User: The target is the HTH araC/xylS-type domain of the transcriptional regulator GadW from Escherichia coli O6:H1.

Target sequence: GKVERLISFDIAKRWYLRDIAERMYTSESLIKKKLQDENTCFSKILLASRMSMARRLLELRQIPLHTIAEKCGYSSTSYFINTFRQYYGVTPHQFSQH

Starting minibinder: MTEEEKEKLKEELRYEAFSPVDKVMGAKTSRLTKRIEAGEDDDDLDIEIEKLEKAFRKVDPPREKIEKAIDEAVN

A model of the two together, with the target as the first chain:
């Protein structure tokens, strides 16, 4: 939807719900309610978008791990590694060895 | 050793440098990720995400030192 599209223009940006509300000319409350009606939330959409980008970058090879983390919006490489492992069940290193 | 083999070894060494932080902080990350996927309130999640990432930044190995040490060990 529109929230995913906005995030996709700049996945690395520190997105807050207020940023989305401003760009969609609406309130945070209305966006939260709409997303709750769709059984999701802003943080879940952002996490999914960043993990999808991470997987694509890992498939390209020759991109250093810290660069992938930064491109996905993580200021800590360890936090990125940990989050990726919790989300996909394997570390970024294990994923890139397929 | 080929250049491809050197780059693979460098990447493995980069992961090794972050392994101690991964083990210590993994439980906190697991709990937060589950809360995010459960669709908990975004205001509460934003606070906890910021706290956890800040904690990781305090304990992350310095990137410049890691890259220099890896280059010296491989080359």

Expert: The structures and outcomes I describe are a model's predictions, plausible but not verified by measurement.

User: The first round changes the binder by L45→I and I49→E. What happens?

Expert: Predicted affinity is higher, and the pair becomes the baseline. I45 rests against target S43 as the leucine does. I49 only grazes target S43 and Y79, whereas E49 packs against Y79 and hydrogen-bonds to it. A polar partner for the tyrosine hydroxyl may be the benefit, though this round cannot separate the changes.

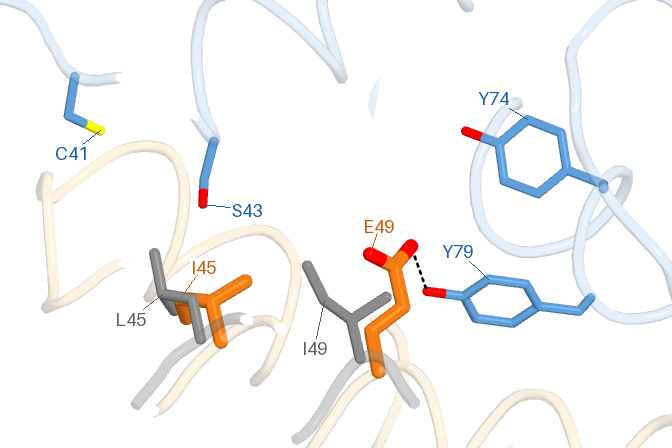
I49→E and L45→I near target C41, S43, Y74 and Y79, with old side chains gray, new ones orange and target residues blue. Dashes in these pictures mark polar contacts in a single prediction; the discussion ignores those that don't recur across predictions.

User: What does F56→N do on top of that?

Expert: It raises predicted affinity and is kept. In the binder's second helix, F56 lies against target S78, Y79 and N82. Asparagine stays against Y79 and adds a hydrogen bond to S78, suggesting that this largely polar patch suits a compact amide better than a ring.

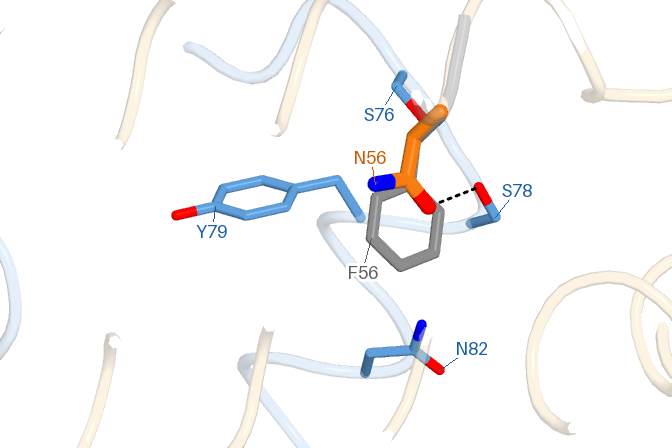
F56→N beside target S76, S78, Y79 and N82.

User: And L32→F, in the first helix?

Expert: Predicted affinity is lower, so L32 stays. Leucine sits against target Y79, while phenylalanine hardly reaches it despite being larger. The rigid ring probably fits this space less easily.

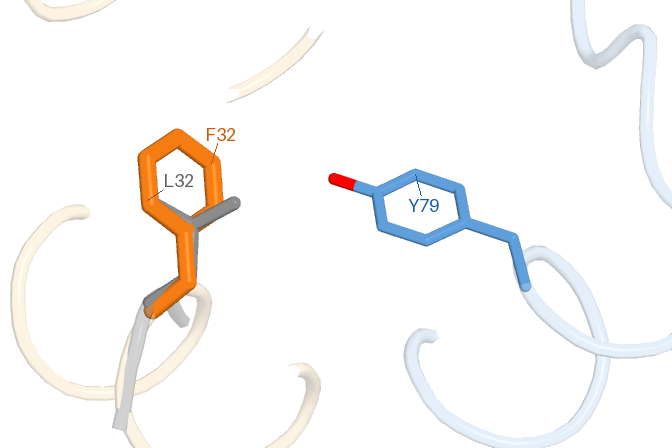
L32→F beside target Y79.

User: How about S30→L?

Expert: This comes out lower in predicted affinity and is dropped. Serine both touches target Q86 and hydrogen-bonds to it. Leucine keeps the touch, but its side chain cannot bond to the amide, which may account for the loss.

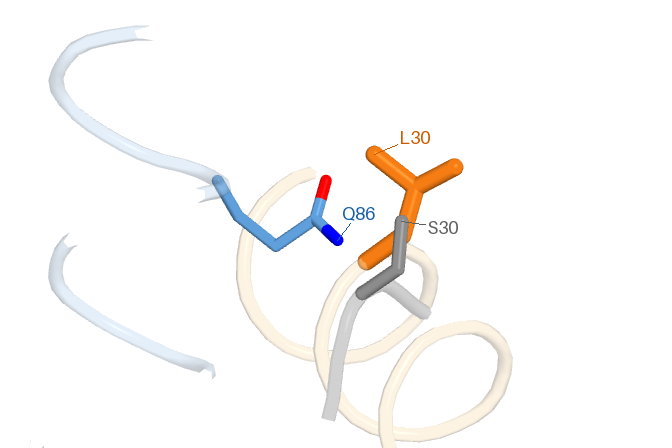
S30→L beside target Q86.

User: What comes of Y15→E?

Expert: Predicted affinity is about the same, and the baseline keeps Y15. The tyrosine, in the first helix, lies against target L65, P92 and H93, while the glutamate finds no stable partner. New contacts elsewhere, including a hydrogen bond from binder E11 to target Q94, may compensate.

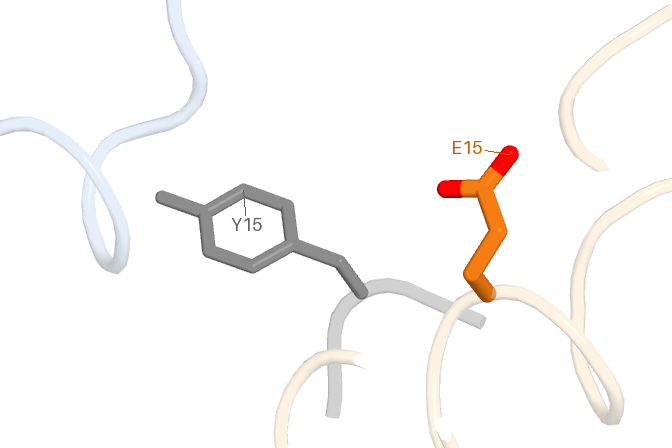
Y15→E, with the old binder overlaid on the new pose and no target residue near enough to draw.

User: What about S30→Y?

Expert: The result is lower predicted affinity, so S30 remains. Like leucine, tyrosine touches target Q86 without the serine's hydrogen bond. It has a hydroxyl, but presumably holds it too far from the backbone to substitute.

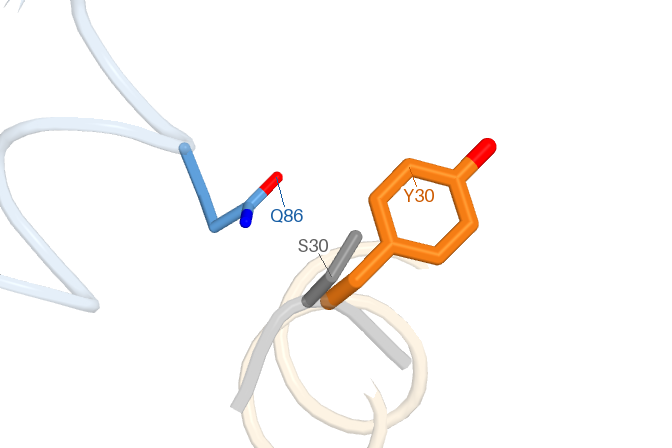
S30→Y beside target Q86.

User: How do E12→N and R63→Q fare together?

Expert: Predicted affinity is slightly higher, and both enter the baseline. N12 keeps the glutamate's contact with target H93 and adds a hydrogen bond to it. In the third helix, Q63 touches and hydrogen-bonds to target H66 just as arginine does. The added bond could explain the small gain, but neither change is tested alone.

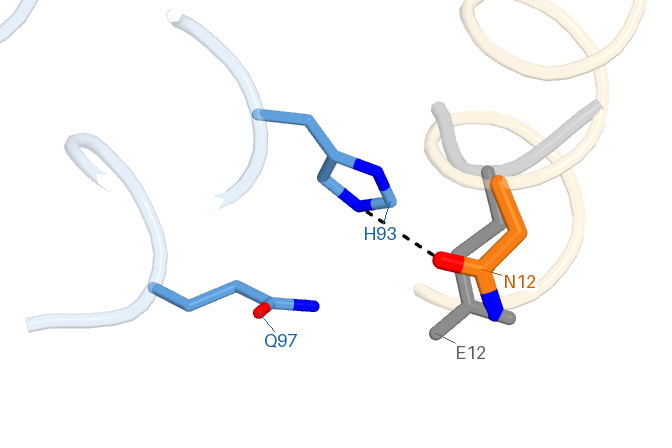
E12→N near target H93 and Q97.

User: And V21→I with E49→P?

Expert: Predicted affinity is far lower, and both are discarded. In the baseline, V21 touches target S78 and E49 bonds to target Y79. The variant cannot be placed reliably, so its contacts are unknown. Proline lacks a backbone NH and may disrupt the second helix, though the isoleucine could also contribute.

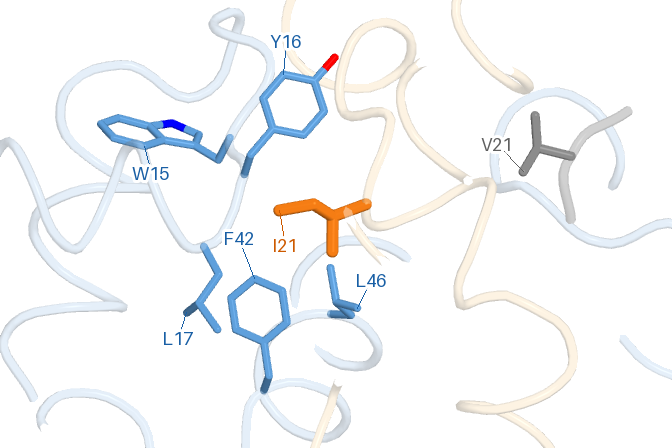
V21→I, with the old binder overlaid on the new pose, near target W15, Y16, L17, F42 and L46.

User: What does Q63→Y do?

Expert: It lowers predicted affinity, so Q63 stays. Tyrosine trades the glutamine's hold on target H66 for packing against T77 and I81 and a hydrogen bond to S78. Binder N12 also loses its bond to target H93, so the new contacts seem to cost more than they return.

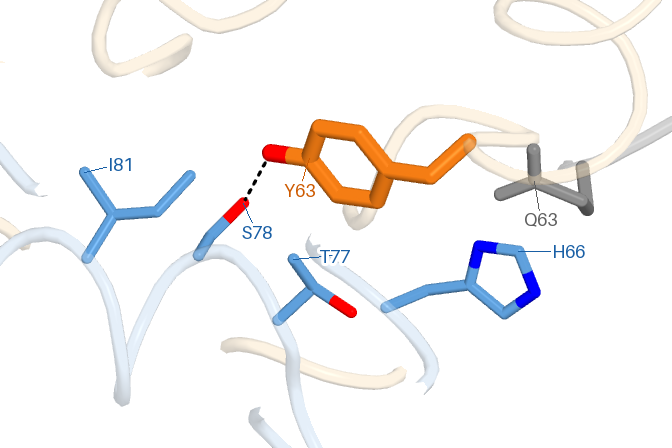
Q63→Y among target H66, T77, S78 and I81.

User: What happens with T33→L and N56→T?

Expert: The pair has far lower predicted affinity and is not kept. T33 touches target Q86, and leucine also reaches L47 and T83. T56 stays against target Y79 but bonds to S76 instead of S78. Either the bulk at 33 or the redirected bond may unsettle the fit, and their effects cannot be separated.

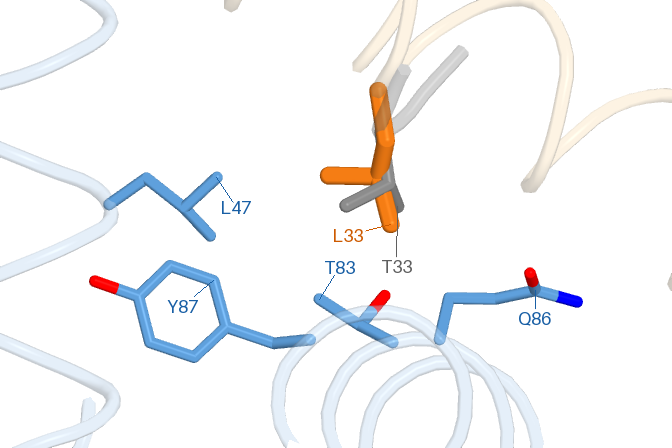
T33→L near target L47, T83, Q86 and Y87.

User: How about D42→H, at the start of the second helix?

Expert: Predicted affinity is essentially unchanged, and D42 stays. Aspartate touches target F42 and hydrogen-bonds to the backbone and side chain of S43, while histidine makes no lasting contact. The contacts do not clearly explain why losing these costs so little.

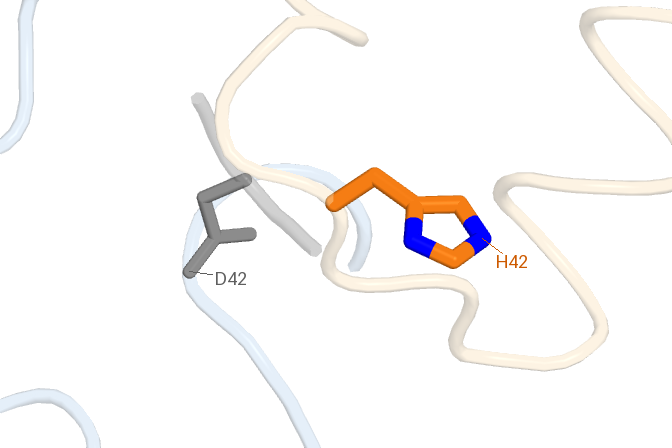
D42→H, with the old binder overlaid on the new pose and no target residue near enough to draw.

User: What does Y15→E do on the present baseline?

Expert: Here predicted affinity is higher, and E15 is carried forward. It retains the tyrosine's contacts with target L65 and H93, gives up P92, and hydrogen-bonds to T91 and the backbone of H93. The baseline differs from the earlier attempt only by E12→N and R63→Q. Perhaps removing the negative charge at binder position 12, one helical turn away, lets the new glutamate settle.

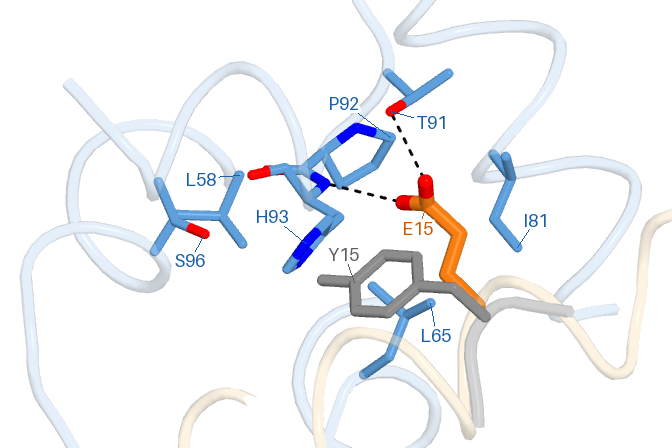
Y15→E among target L65, T91, P92 and H93.

User: And E49→I?

Expert: There is no real shift in predicted affinity, so E49 remains. Restoring isoleucine removes the hydrogen bond to target Y79 and leaves only glancing contact with S43 and Y79. That bond looks dispensable here, a reason for caution in crediting it for the first round's gain.

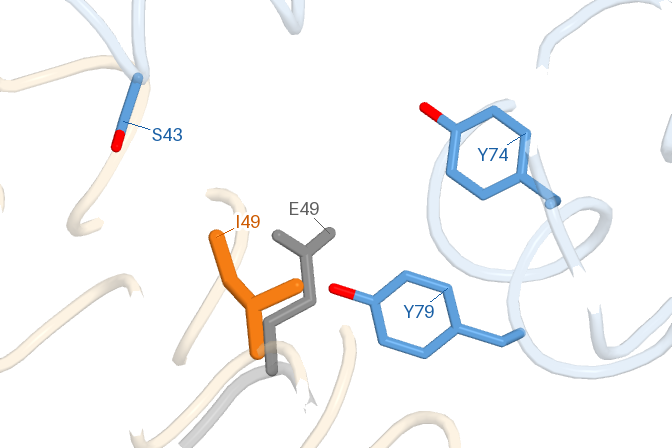
E49→I near target S43, Y74 and Y79.

User: What comes of E37→Y?

Expert: Predicted affinity is much lower, and the change is dropped. E37, late in the first helix, only brushes target K44, L47, Q86 and Y87. With tyrosine, the model finds no trustworthy binding arrangement, so contacts cannot explain the loss.

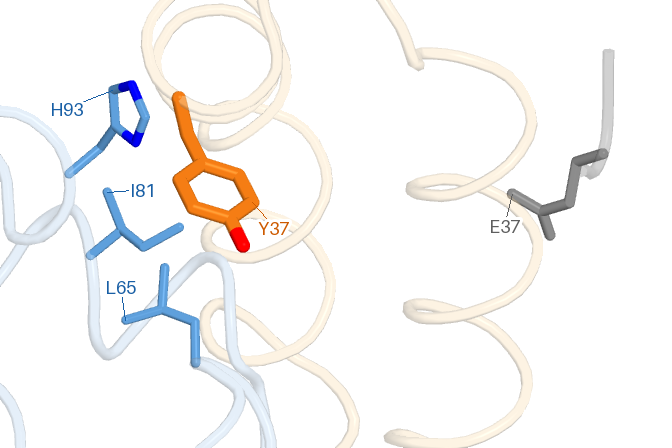
E37→Y, with the old binder overlaid on the new pose, near target L65, I81 and H93.

User: How does K34→N fare?

Expert: Its predicted affinity is lower, so K34 stays. Lysine rests against target Q86, and asparagine adds a hydrogen bond there. However, binder D41 loses its salt bridge to target K32, and binder L32 leaves target Y79. These losses may outweigh the local gain.

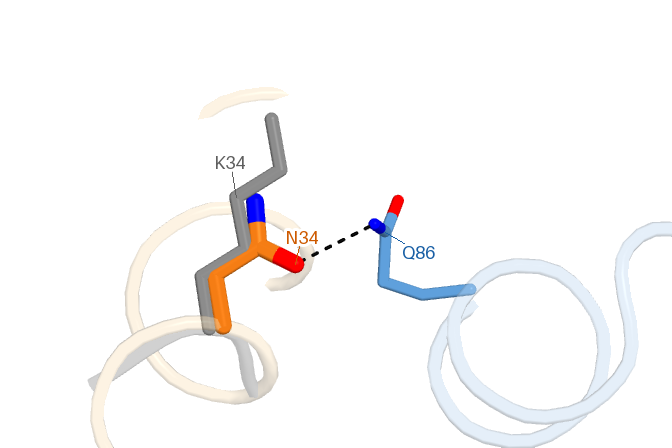
K34→N beside target Q86.

User: What about N56→Y?

Expert: It gives far lower predicted affinity, and N56 is retained. Tyrosine lies against target S78, Y79 and N82, like the original phenylalanine, and bonds to N82 instead of S78. The salt bridge from binder D22 to target R85 also disappears. Phenylalanine, threonine and tyrosine all lack asparagine's bond to S78, which suggests that it matters.

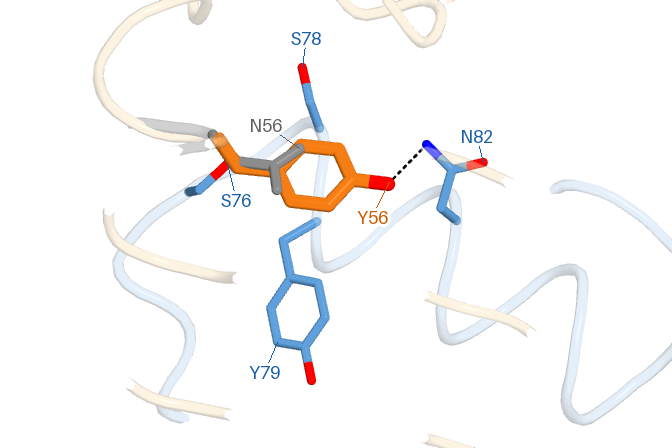
N56→Y beside target S76, S78, Y79 and N82.

User: And Q63→V?

Expert: Predicted affinity falls far below the baseline, which keeps Q63. Valine still touches target H66, but its side chain cannot hydrogen-bond, and binder E15 loses its bond to target T91. Valine's branching close to the backbone also suits helices poorly, which may deepen the loss.

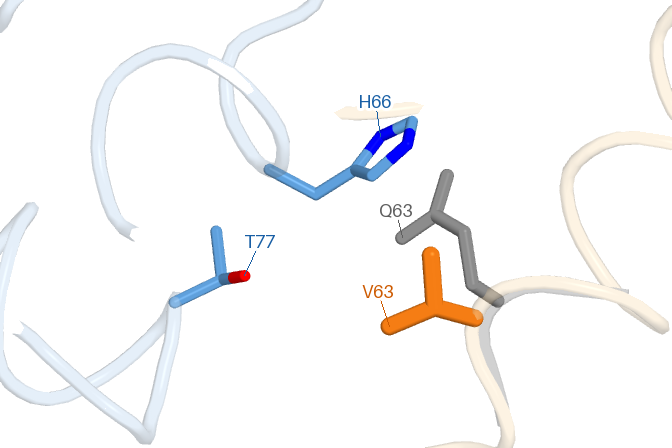
Q63→V near target H66 and T77.

User: What do E11→M and N12→H do?

Expert: They leave predicted affinity about level, and neither is kept. Methionine settles against target H93, which E11 only skims. H12 touches the same residue but lacks the asparagine's hydrogen bond. Added packing and a lost bond may cancel.

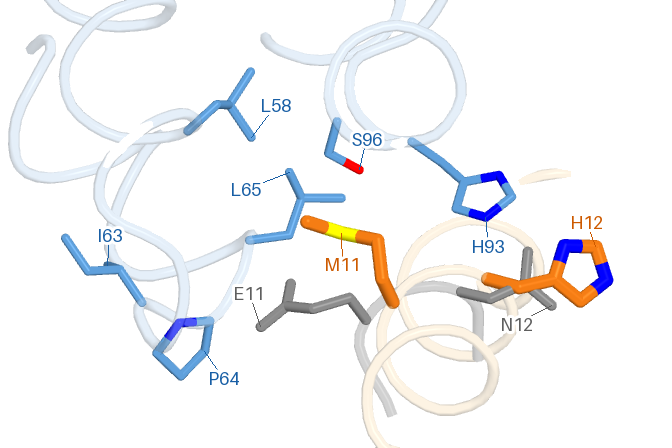
E11→M and N12→H near target I63, P64, L65 and H93.

User: How about Q63→S?

Expert: Predicted affinity is lower, and the baseline stands. Serine touches target H66 without the glutamine's hydrogen bond, probably because it is too short. Tyrosine and valine miss that bond too, whereas arginine makes it, so a long, flexible polar side chain appears to be preferred.

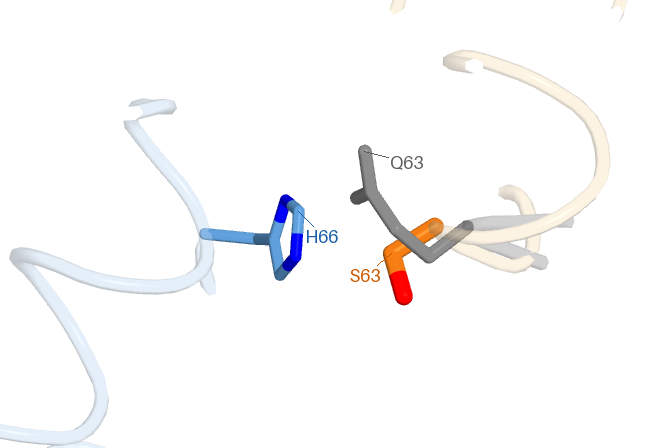
Q63→S beside target H66.

User: Which design is best overall?

Expert: It is the baseline from round twelve, carrying E12→N, Y15→E, L45→I, I49→E, F56→N and R63→Q. Its predicted affinity is far higher than the starting design's, and its interface is modelled with confidence.

Final sequence: MTEEEKEKLKENLREEAFSPVDKVMGAKTSRLTKRIEAGEDDDDIDIEEEKLEKANRKVDPPQEKIEKAIDEAVN

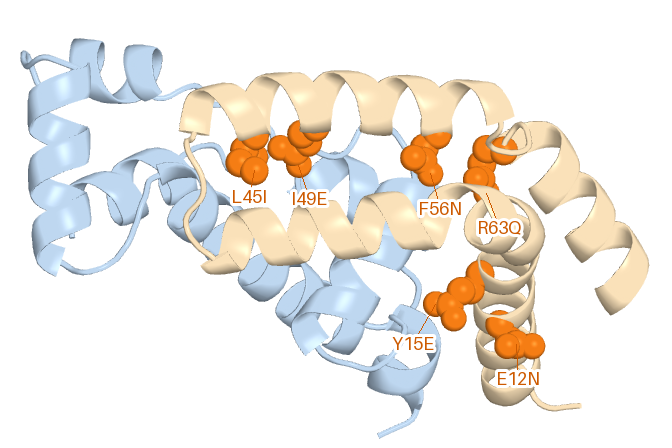
The final complex, with the target pale blue, the binder pale orange and side chains that differ from the start as orange spheres.

User: What does this target want from a binder?

Expert: The predictions favor polar side chains with the reach to make particular hydrogen bonds: asparagine at binder position 56 for target S78, glutamine at 63 for target H66, and glutamate at 15 for target T91 and the H93 backbone. That glutamate helps only once N12 and Q63 are present.

Around these, the modelled interface rests on hydrophobic packing, with binder F18 against target T77, S78 and I81, and binder L32 against target Y79. Acidic residues add to it, though these are never varied: binder E53 and D60 bond along target S75 to S78, and binder D22 pairs with target R85. Binder positions 42 and 49 can each give up their hydrogen bonds at little predicted cost.

On the binder, the predictions argue against aromatic rings at 32, 37, 56 and 63, bulky residues at 30, short ones at 63 and asparagine at 34. They also disfavor V21→I with E49→P and T33→L with N56→T, which are judged only as pairs. A new contact seems most useful when the rest of the interface stays in place.